Researcher: A phenylalanine on a surface loop marks this site on a C-methyltransferase domain-containing protein from a Pelagibacterales bacterium. The binder is an antibody Fv.

Target: MESRNIKLTKNLQKKIYKVRENVRKNILKLKSKNSKVIGYGSPAKATTALNFFGISSEIECIVEDNKLKHGKFLPGMNIPIVSRSEIKPKPDYALVLAWNFFDEIKKNNIDLAQKFINIKDLES

Starting design: VH: EVQLVESGGGLVQPGGSLRLSCVASGFTFSNHIMNWVRQAPGKGLEWLSYIGGWLKLSYYADSVKGRFTISRDNAKNSMYLQMNSLRAEDTAVYYCVRVDVVEVEGRNERYMDSWGQGTLVTVSS VL: DIVMTQSPLSLPVTPGEPASISCRSSQSLLFGGFNYLDWYLQKPGQSPQLLIYLASYRFSGVPDRFSGSGSGTDFTLKISRVEAEDVGVYYCMQTLQLYTFGQGTRLEIK

Co-folded model of the target and the binder:
């Protein structure tokens, strides 16, 4: 017989998988409209998020402020890590992968994209 | 059906230049990362260059960096390789290669799925 | 930079017998639960064609006598029963950081 702890763990897993599916679905909707999408965030956080959500091919590049990371690629995804100066033409969306820094990133990069999307807002 | 057709190969002297073209059809060209890969006669495959779809971010193997320039014209479904300061070791068949996406266990992964027939570049005095 | 080393470089095989080709990388190709290693076949006079991606997944239309295995730095392509149409040069390629091919293994019928 399944214990209360096992049942609570299964409910948490279902919630996590639903969040994963929602994020993936919302990103695929952007791509189905031929939207031009870049990511913003540290390579480590971007790698973890994109692997979990399975959306690596939908992102053309990751913008990173650290010059030491420029010219490198996210492992396995072959997504280049670039400076904001390489973003021409202007994309339709910049997906912010480190959601707790969204307002700061948008404020500091207002001209980088037509619209900024917080990845947390795609969870529903 | 996906088709990639390379052209522009030929005989050139060391120090000379050539421009290779690849014309694509059967898919939305601007959505795909494209590559150049070469193969010297009787030798193995060597990746040379990568170009992104709409940003056209470009990357090169060390063996050709500074001498070769990849570019694309998405309106013409075409990719190019401008080769300058050619050397004898650049003699090879040059392939245009498409990157596509496959879904594996809920993740989209990239792979080189389509190759053109190749175009021969011979660098000889 | 990731260096890819194949062995053997030449592999004569009797039709109907198995064949095994080894590929070793200078760095682990395991990331996020996948091994970023592909296998290609270049038949005589043809362009390369994809056989296996992510170390063990057969590409569409590839016969099941081809199988890939391995993890980390050591990978193997196996052909359970070699056929005449399998003649050509086999390449491994790492896809973890852009692309690097191995030197190739020439499979020949003896």
């Amino acid at each position: 017989m399944e214990s209360r702890n096992i049942k609570l763990t299964k409910n948490l897993q279902k919630k996590i998988y639903k969040v994963r599916e929602n994020v993936r679905k919302n990103i695929l909707k952007l791509k189905s409209k031929n939207s031009k999408v870049i990511g913003y965030g540290s390579p480590a956080k971007a790698t973890t998020a994109l692997n979990f959500f399975g959306i690596s091919s939908e992102i053309e590049c990751i913008v990173e402020d650290n010059k030491l990371k420029h010219g490198k690629f996210l492992p396995g995804m072959n997504i280049p890590i670039v400076s904001r100066s390489e973003i021409k033409p202007k994309p339709d969306y910049a997906l912010v992968l480190a959601w707790n820094f969204f307002d700061e990133i948008k404020k500091n990069n207002i001209d980088l994209a037509q619209k900024f999307i917080n990845i947390k807002d795609l969870e529903s | 059906e996906v088709q990639l057709v390379e052209s522009g190969g030929g005989l050139v002297q060391p120090g000379g230049s050539l421009r290779l073209s690849c014309v694509a059809s059967g898919f939305t060209f601007s959505n795909h990362i494209m590559n150049w890969v070469r193969q010297a006669p009787g030798k193995g495959l060597e990746w040379l260059s990568y170009i992104g779809g709409w940003l056209k971010l470009s990357y090169y193997a060390d063996s050709v960096k500074g001498r070769f320039t990849i570019s694309r014209d998405n309106a013409k479904n075409s990719m190019y390789l401008q080769m300058n300061s050619l050397r004898a070791e650049d003699t090879a068949v040059y392939y245009c290669v498409r990157v596509d996406v496959v879904e594996v266990e809920g993740r989209n992964e990239r792979y080189m799925d389509s190759w053109g027939q190749g175009t021969l570049v011979t660098v000889s005095s | 930079d990731i260096v890819m080393t194949q062995s053997p470089l030449s592999l004569p095989v009797t039709p109907g017998e198995p064949a095994s080709i080894s590929c070793r990388s200078s760095q682990s190709l395991l990331f996020g639960g996948f091994n970023y290693l592909d296998w290609y076949l270049q038949k005589p006079g043809q362009s390369p064609q994809l056989l296996i991606y992510l170390a063990s997944y057969r590409f569409s239309g590839v016969p099941d006598r081809f199988s890939g295995s391995g993890s980390g730095t050591d990978f193997t392509l196996k052909i359970s029963r070699v056929e005449a149409e399998d003649v050509g040069v086999y390449y491994c390629m790492q896809t973890l950081q852009l692309y690097t091919f191995g030197q190739g293994t020439r499979l020949e019928i003896k």

Modeller: Every structure and outcome here is a prediction, with no measurement behind it. Numbering is sequential along each chain. Binder residues carry VH or VL, and all others are the target's.

Researcher: What does VH Arg110→Gln/VL Gly32→Met do?

Modeller: VH Arg110 lies against Ser57 and hydrogen-bonds to the backbones of Ile59, Met77 and Asn78; VL Gly32 has no lasting contact. Predicted binding is improved, and this variant becomes the parent. The glutamine bonds to Ser56, Asn78 and the Met77 backbone, while the methionine reaches Asn51. Either a better polar fit or the added packing could be responsible.

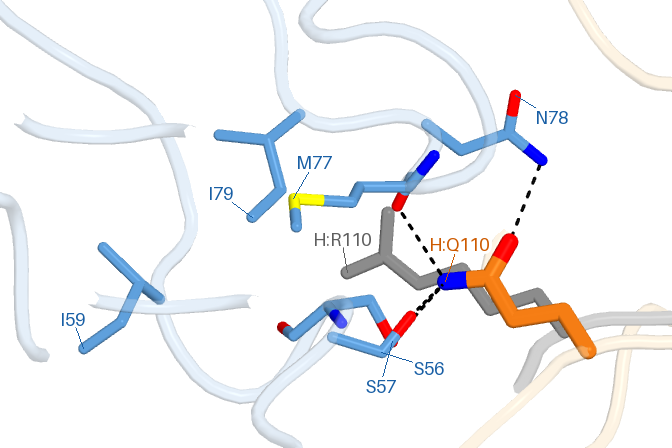
VH Arg110→Gln, with the old side chain gray, the new one orange, and target residues including Ser56, Met77 and Asn78 blue. Only one of the repeated predictions is pictured each time, with dashes for its possible hydrogen bonds; the discussion ignores those that don't recur across predictions.

Researcher: And VH Asn108→Leu/VL Tyr99→Ser?

Modeller: VH Asn108 hydrogen-bonds to Arg24, Glu58 and the Gly54 backbone, and VL Tyr99 to Asn78. Predicted binding is sharply reduced. The variant cannot be placed reliably, so lost polar bonds are only a possible cause.

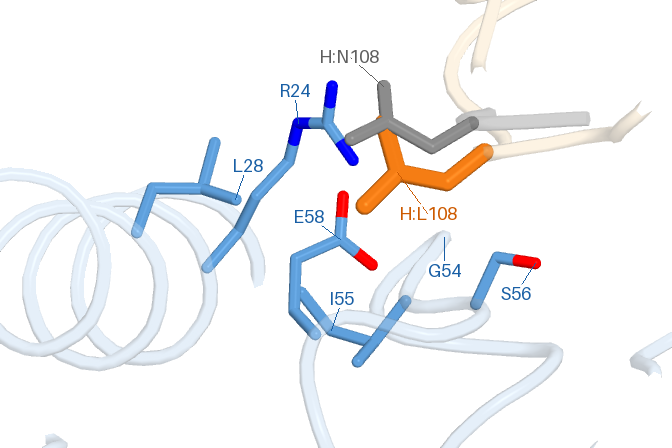
VH Asn108→Leu, overlaid on the parent's pose near Arg24, Gly54 and Glu58.

Researcher: How about VH Tyr59→Gln/VL Tyr99→Thr?

Modeller: VH Tyr59 rests on Gly71, Phe73 and Pro80, and VL Tyr99 bonds to Asn78. The pair greatly reduces predicted binding and leaves the pose uncertain. Smaller polar side chains may lack the surface and reach of these rings.

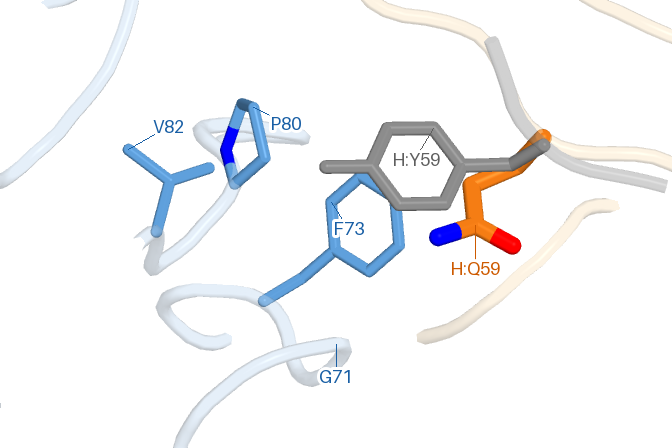
VH Tyr59→Gln beside Gly71, Phe73 and Pro80.

Researcher: What follows from VH Ile33→Thr/VL Leu96→Asn?

Modeller: VH Ile33 grazes Ser57 and Asn78; VL Leu96 sits against Pro75 and shares a backbone hydrogen bond with Gly76. Predicted binding is much reduced, with no dependable pose. Losing nonpolar cover for the proline is a plausible reason.

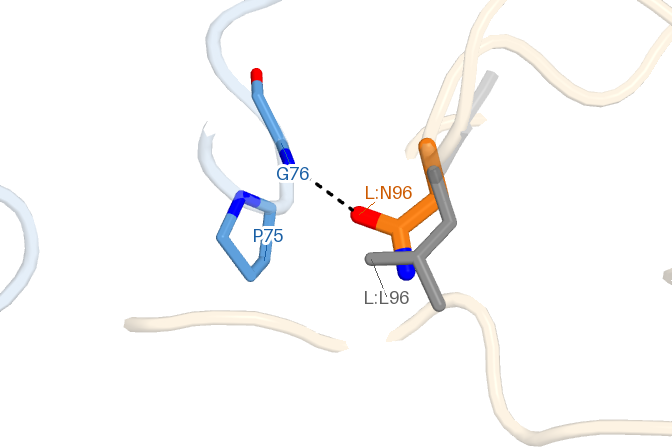
VL Leu96→Asn next to Pro75 and Gly76.

Researcher: And VH Asn108→Leu/VL Phe31→Asn?

Modeller: VH Asn108 links Arg24 and Glu58, while VL Phe31 covers Thr47 and Pro75. Predicted binding is strongly reduced. The leucine bonds only through its backbone, to Gly54 and Ser56, and the new asparagine bonds to the Pro75 backbone. That probably fails to repay the lost side-chain bonds and aromatic packing.

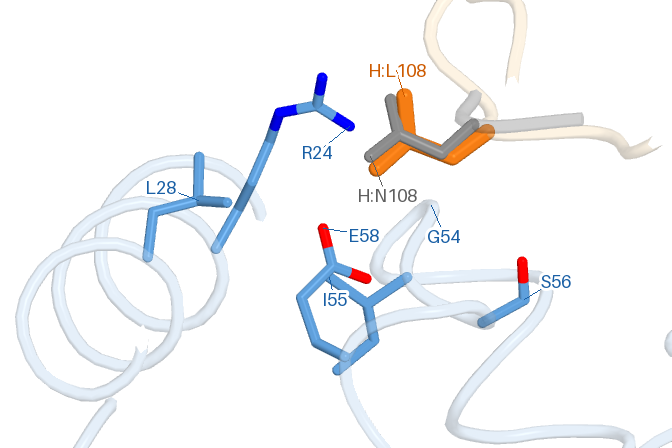
VH Asn108→Leu among Arg24, Gly54, Ser56 and Glu58.

Researcher: What about VH Gly53→Arg/VH Asn108→Gln?

Modeller: VH Gly53 only brushes Glu60, and VH Asn108 still links Arg24 and Glu58. Predicted binding is improved, and both changes are carried forward. The arginine forms a salt bridge with Glu60 and bonds to the Ser57 and Ile59 backbones. The glutamine gives up Arg24 but bonds to Ser56, Ser57 and Glu58. Charge pairing and the longer amide may both help.

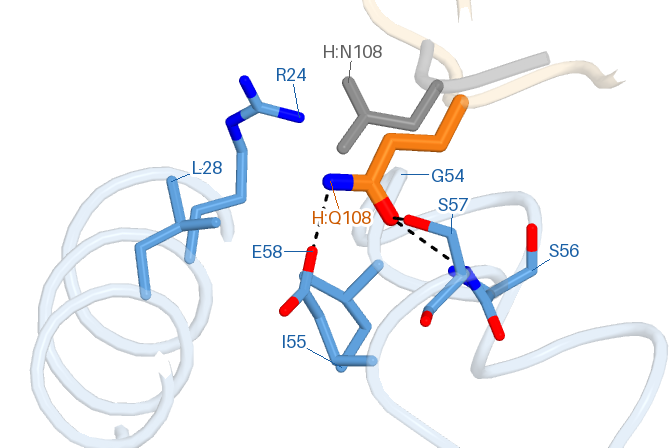
VH Asn108→Gln alongside Ser56, Ser57 and Glu58.

Researcher: How does VH Tyr50→Lys/VL Leu98→Tyr fare?

Modeller: Both original residues touch Phe73, and VH Tyr50 also contacts Asn78 and bonds to its backbone. Predicted binding is greatly reduced. Yet both replacements still touch Phe73, and the lysine keeps the backbone bond. Some nearby packing is lost, but the contacts do not readily explain so large a drop.

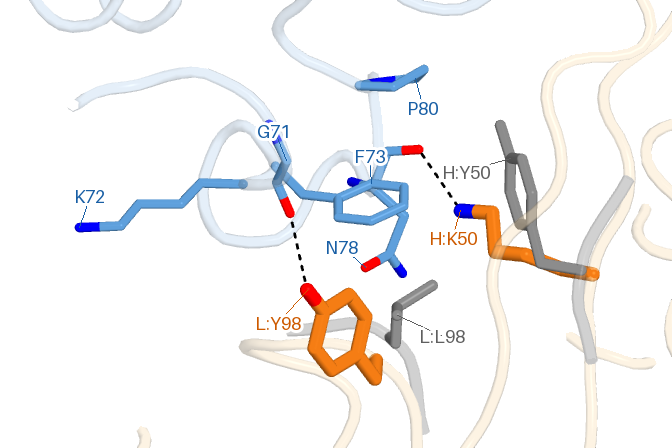
VH Tyr50→Lys/VL Leu98→Tyr around Phe73 and Asn78.

Researcher: And VH Arg107→Met/VH Glu109→Phe?

Modeller: VH Arg107 hydrogen-bonds to Asn51, while VH Glu109 skims Asn51 and Gly76. Predicted binding is essentially unchanged, so the parent stays. The methionine lies against Asn51 and the phenylalanine finds no regular partner, suggesting that the arginine's bond is dispensable.

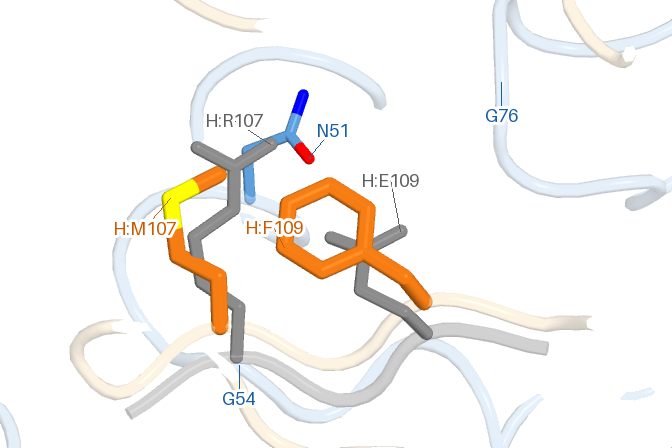
VH Arg107→Met/VH Glu109→Phe with Asn51, Gly54 and Gly76.

Researcher: What happens with VH Leu57→Ser/VH Tyr59→Ile?

Modeller: VH Leu57 contacts Cys61 and Val82; VH Tyr59 spans Gly71, Phe73 and Pro80. Here predicted binding is sharply reduced. Both replacements make only glancing contact, probably leaving this largely nonpolar patch poorly covered.

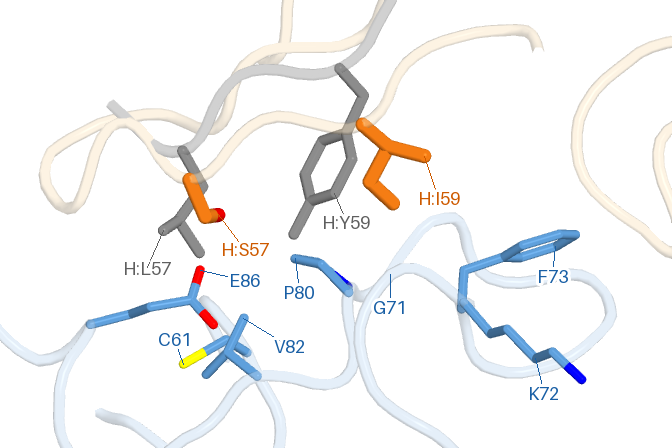
VH Leu57→Ser/VH Tyr59→Ile facing Cys61, Phe73, Pro80 and Val82.

Researcher: And VH Tyr50→Leu/VH Arg53→Lys?

Modeller: VH Tyr50 engages Phe73 and Asn78, and VH Arg53 pairs with Glu60. Predicted binding is about the same, and the parent is kept. The leucine has no persistent contact; the lysine bonds to the Ser57 backbone and touches Glu60 without a salt bridge. Neither the ring nor the bridge seems essential, though a new bond from VH Trp54 to Glu60 may compensate.

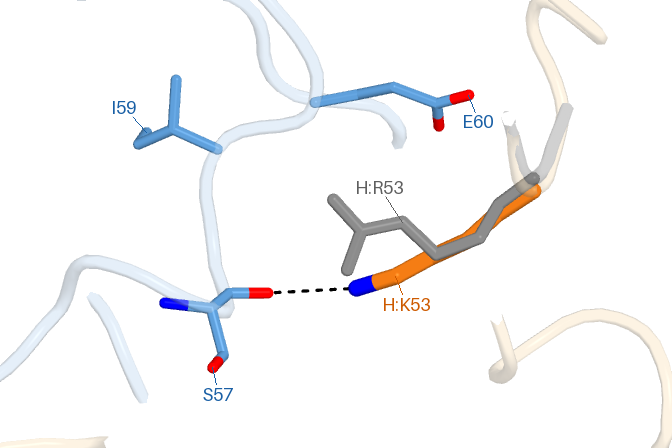
VH Arg53→Lys near Ser57, Ile59 and Glu60.

Researcher: What does VH Tyr50→Trp/VH Glu109→Ile do?

Modeller: VH Tyr50 meets Phe73 and Asn78, while VH Glu109 hardly reaches Asn51 and Gly76. The variant improves predicted binding and becomes the parent. The tryptophan covers Pro80 as well as Phe73 and hydrogen-bonds to Asn78; the isoleucine has no stable contact. The broader ring is a likely reason, though removing the glutamate could also contribute.

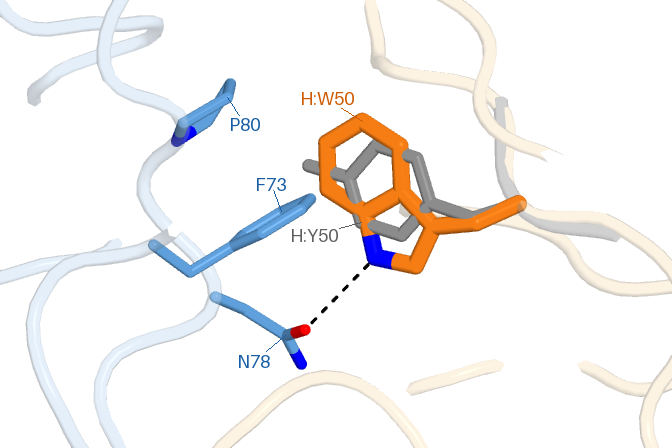
VH Tyr50→Trp with Phe73, Asn78 and Pro80.

Researcher: How about VH Val101→Ile/VL Leu98→Tyr?

Modeller: VH Val101 grazes Ser57, and VL Leu98 rests on Phe73. Predicted binding is reduced, although the isoleucine now presses on Ser57 and the tyrosine keeps Phe73 while bonding to the Gly71 backbone. VH Gln110 loses its Ser56 bond. Both variants containing this tyrosine do worse, hinting at a poor fit, but neither isolates it.

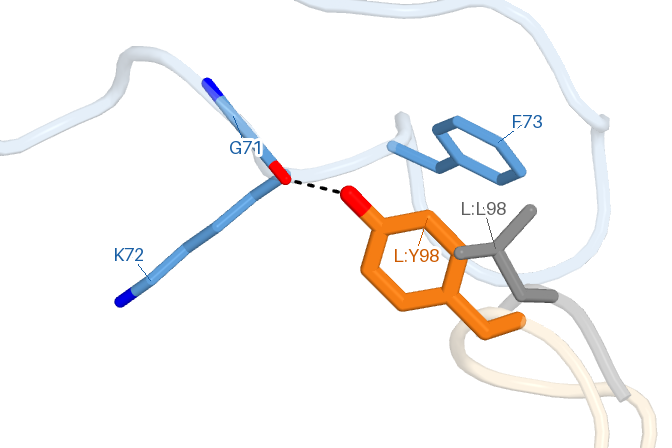
VL Leu98→Tyr beside Gly71, Lys72 and Phe73.

Researcher: And VH Leu57→Ile/VL Tyr36→Ala?

Modeller: VH Leu57 now touches Cys61, Pro80, Val82 and Glu86, and VL Tyr36 lies on Gly76. Predicted binding is roughly unchanged, so neither change is kept. The isoleucine retains Val82 and Glu86. The alanine scarcely reaches Gly76, but VL Phe31 picks up that contact, perhaps offsetting the loss.

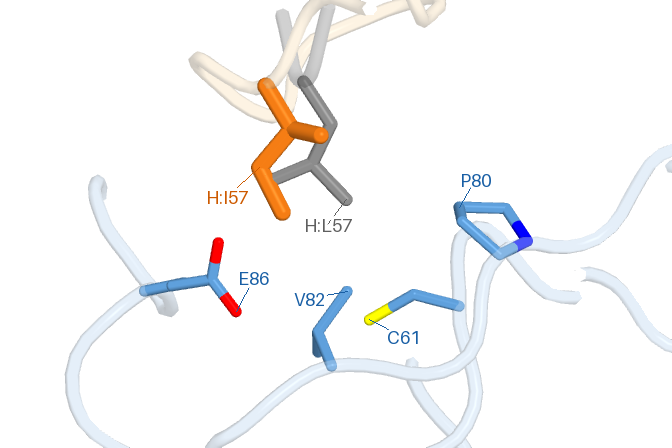
VH Leu57→Ile among Cys61, Pro80, Val82 and Glu86.

Researcher: What about VH Arg107→Gln/VL Met32→Leu?

Modeller: VH Arg107 bonds to Asn51 and touches Gly54; VL Met32 also contacts Asn51. This leaves predicted binding about level, and the parent stands. Both replacements lie against Asn51, the glutamine bonding to its backbone, so this spot appears to accept varied side chains.

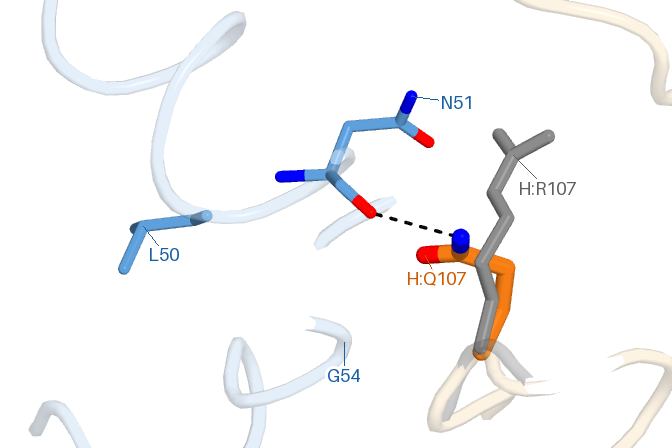
VH Arg107→Gln near Leu50, Asn51 and Gly54.

Researcher: Which design is best overall?

Modeller: The one combining VH Tyr50→Trp/VH Gly53→Arg/VH Asn108→Gln/VH Glu109→Ile/VH Arg110→Gln/VL Gly32→Met. Its predicted binding is greatly improved over the start, and its interface is modelled with confidence.

Final design: VH: EVQLVESGGGLVQPGGSLRLSCVASGFTFSNHIMNWVRQAPGKGLEWLSWIGRWLKLSYYADSVKGRFTISRDNAKNSMYLQMNSLRAEDTAVYYCVRVDVVEVEGRQIQYMDSWGQGTLVTVSS VL: DIVMTQSPLSLPVTPGEPASISCRSSQSLLFMGFNYLDWYLQKPGQSPQLLIYLASYRFSGVPDRFSGSGSGTDFTLKISRVEAEDVGVYYCMQTLQLYTFGQGTRLEIK

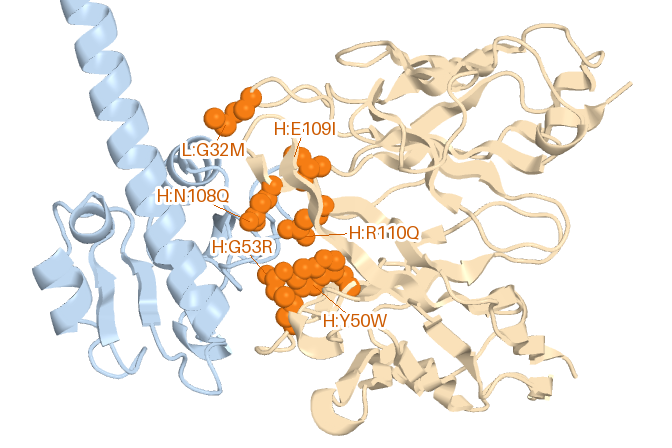
The final complex, with the target pale blue, the binder pale orange and side chains that differ from the start as orange spheres.

Researcher: What does this target want from a binder?

Modeller: The predictions favor broad nonpolar cover over Phe73, Pro80 and Val82: tryptophan at VH 50, tyrosine at VH 59, leucine or isoleucine at VH 57, and leucine at VL 98. They also favor keeping VL Phe31 and VL Leu96 on Pro75, and VL Tyr99 bonded to Asn78.

Along Ser56 to Glu60 they favor long polar side chains: glutamine at VH 108 and VH 110, and arginine or perhaps lysine at VH 53. VH Trp54 packs extensively nearby, though no variant tests it, while VH 107 looks tolerant.

They disfavor leucine at VH 108, lysine at VH 50, tyrosine at VL 98, and smaller polar replacements around Phe73, Pro75 and Asn78. Because the changes come in pairs, each single-position preference remains an inference.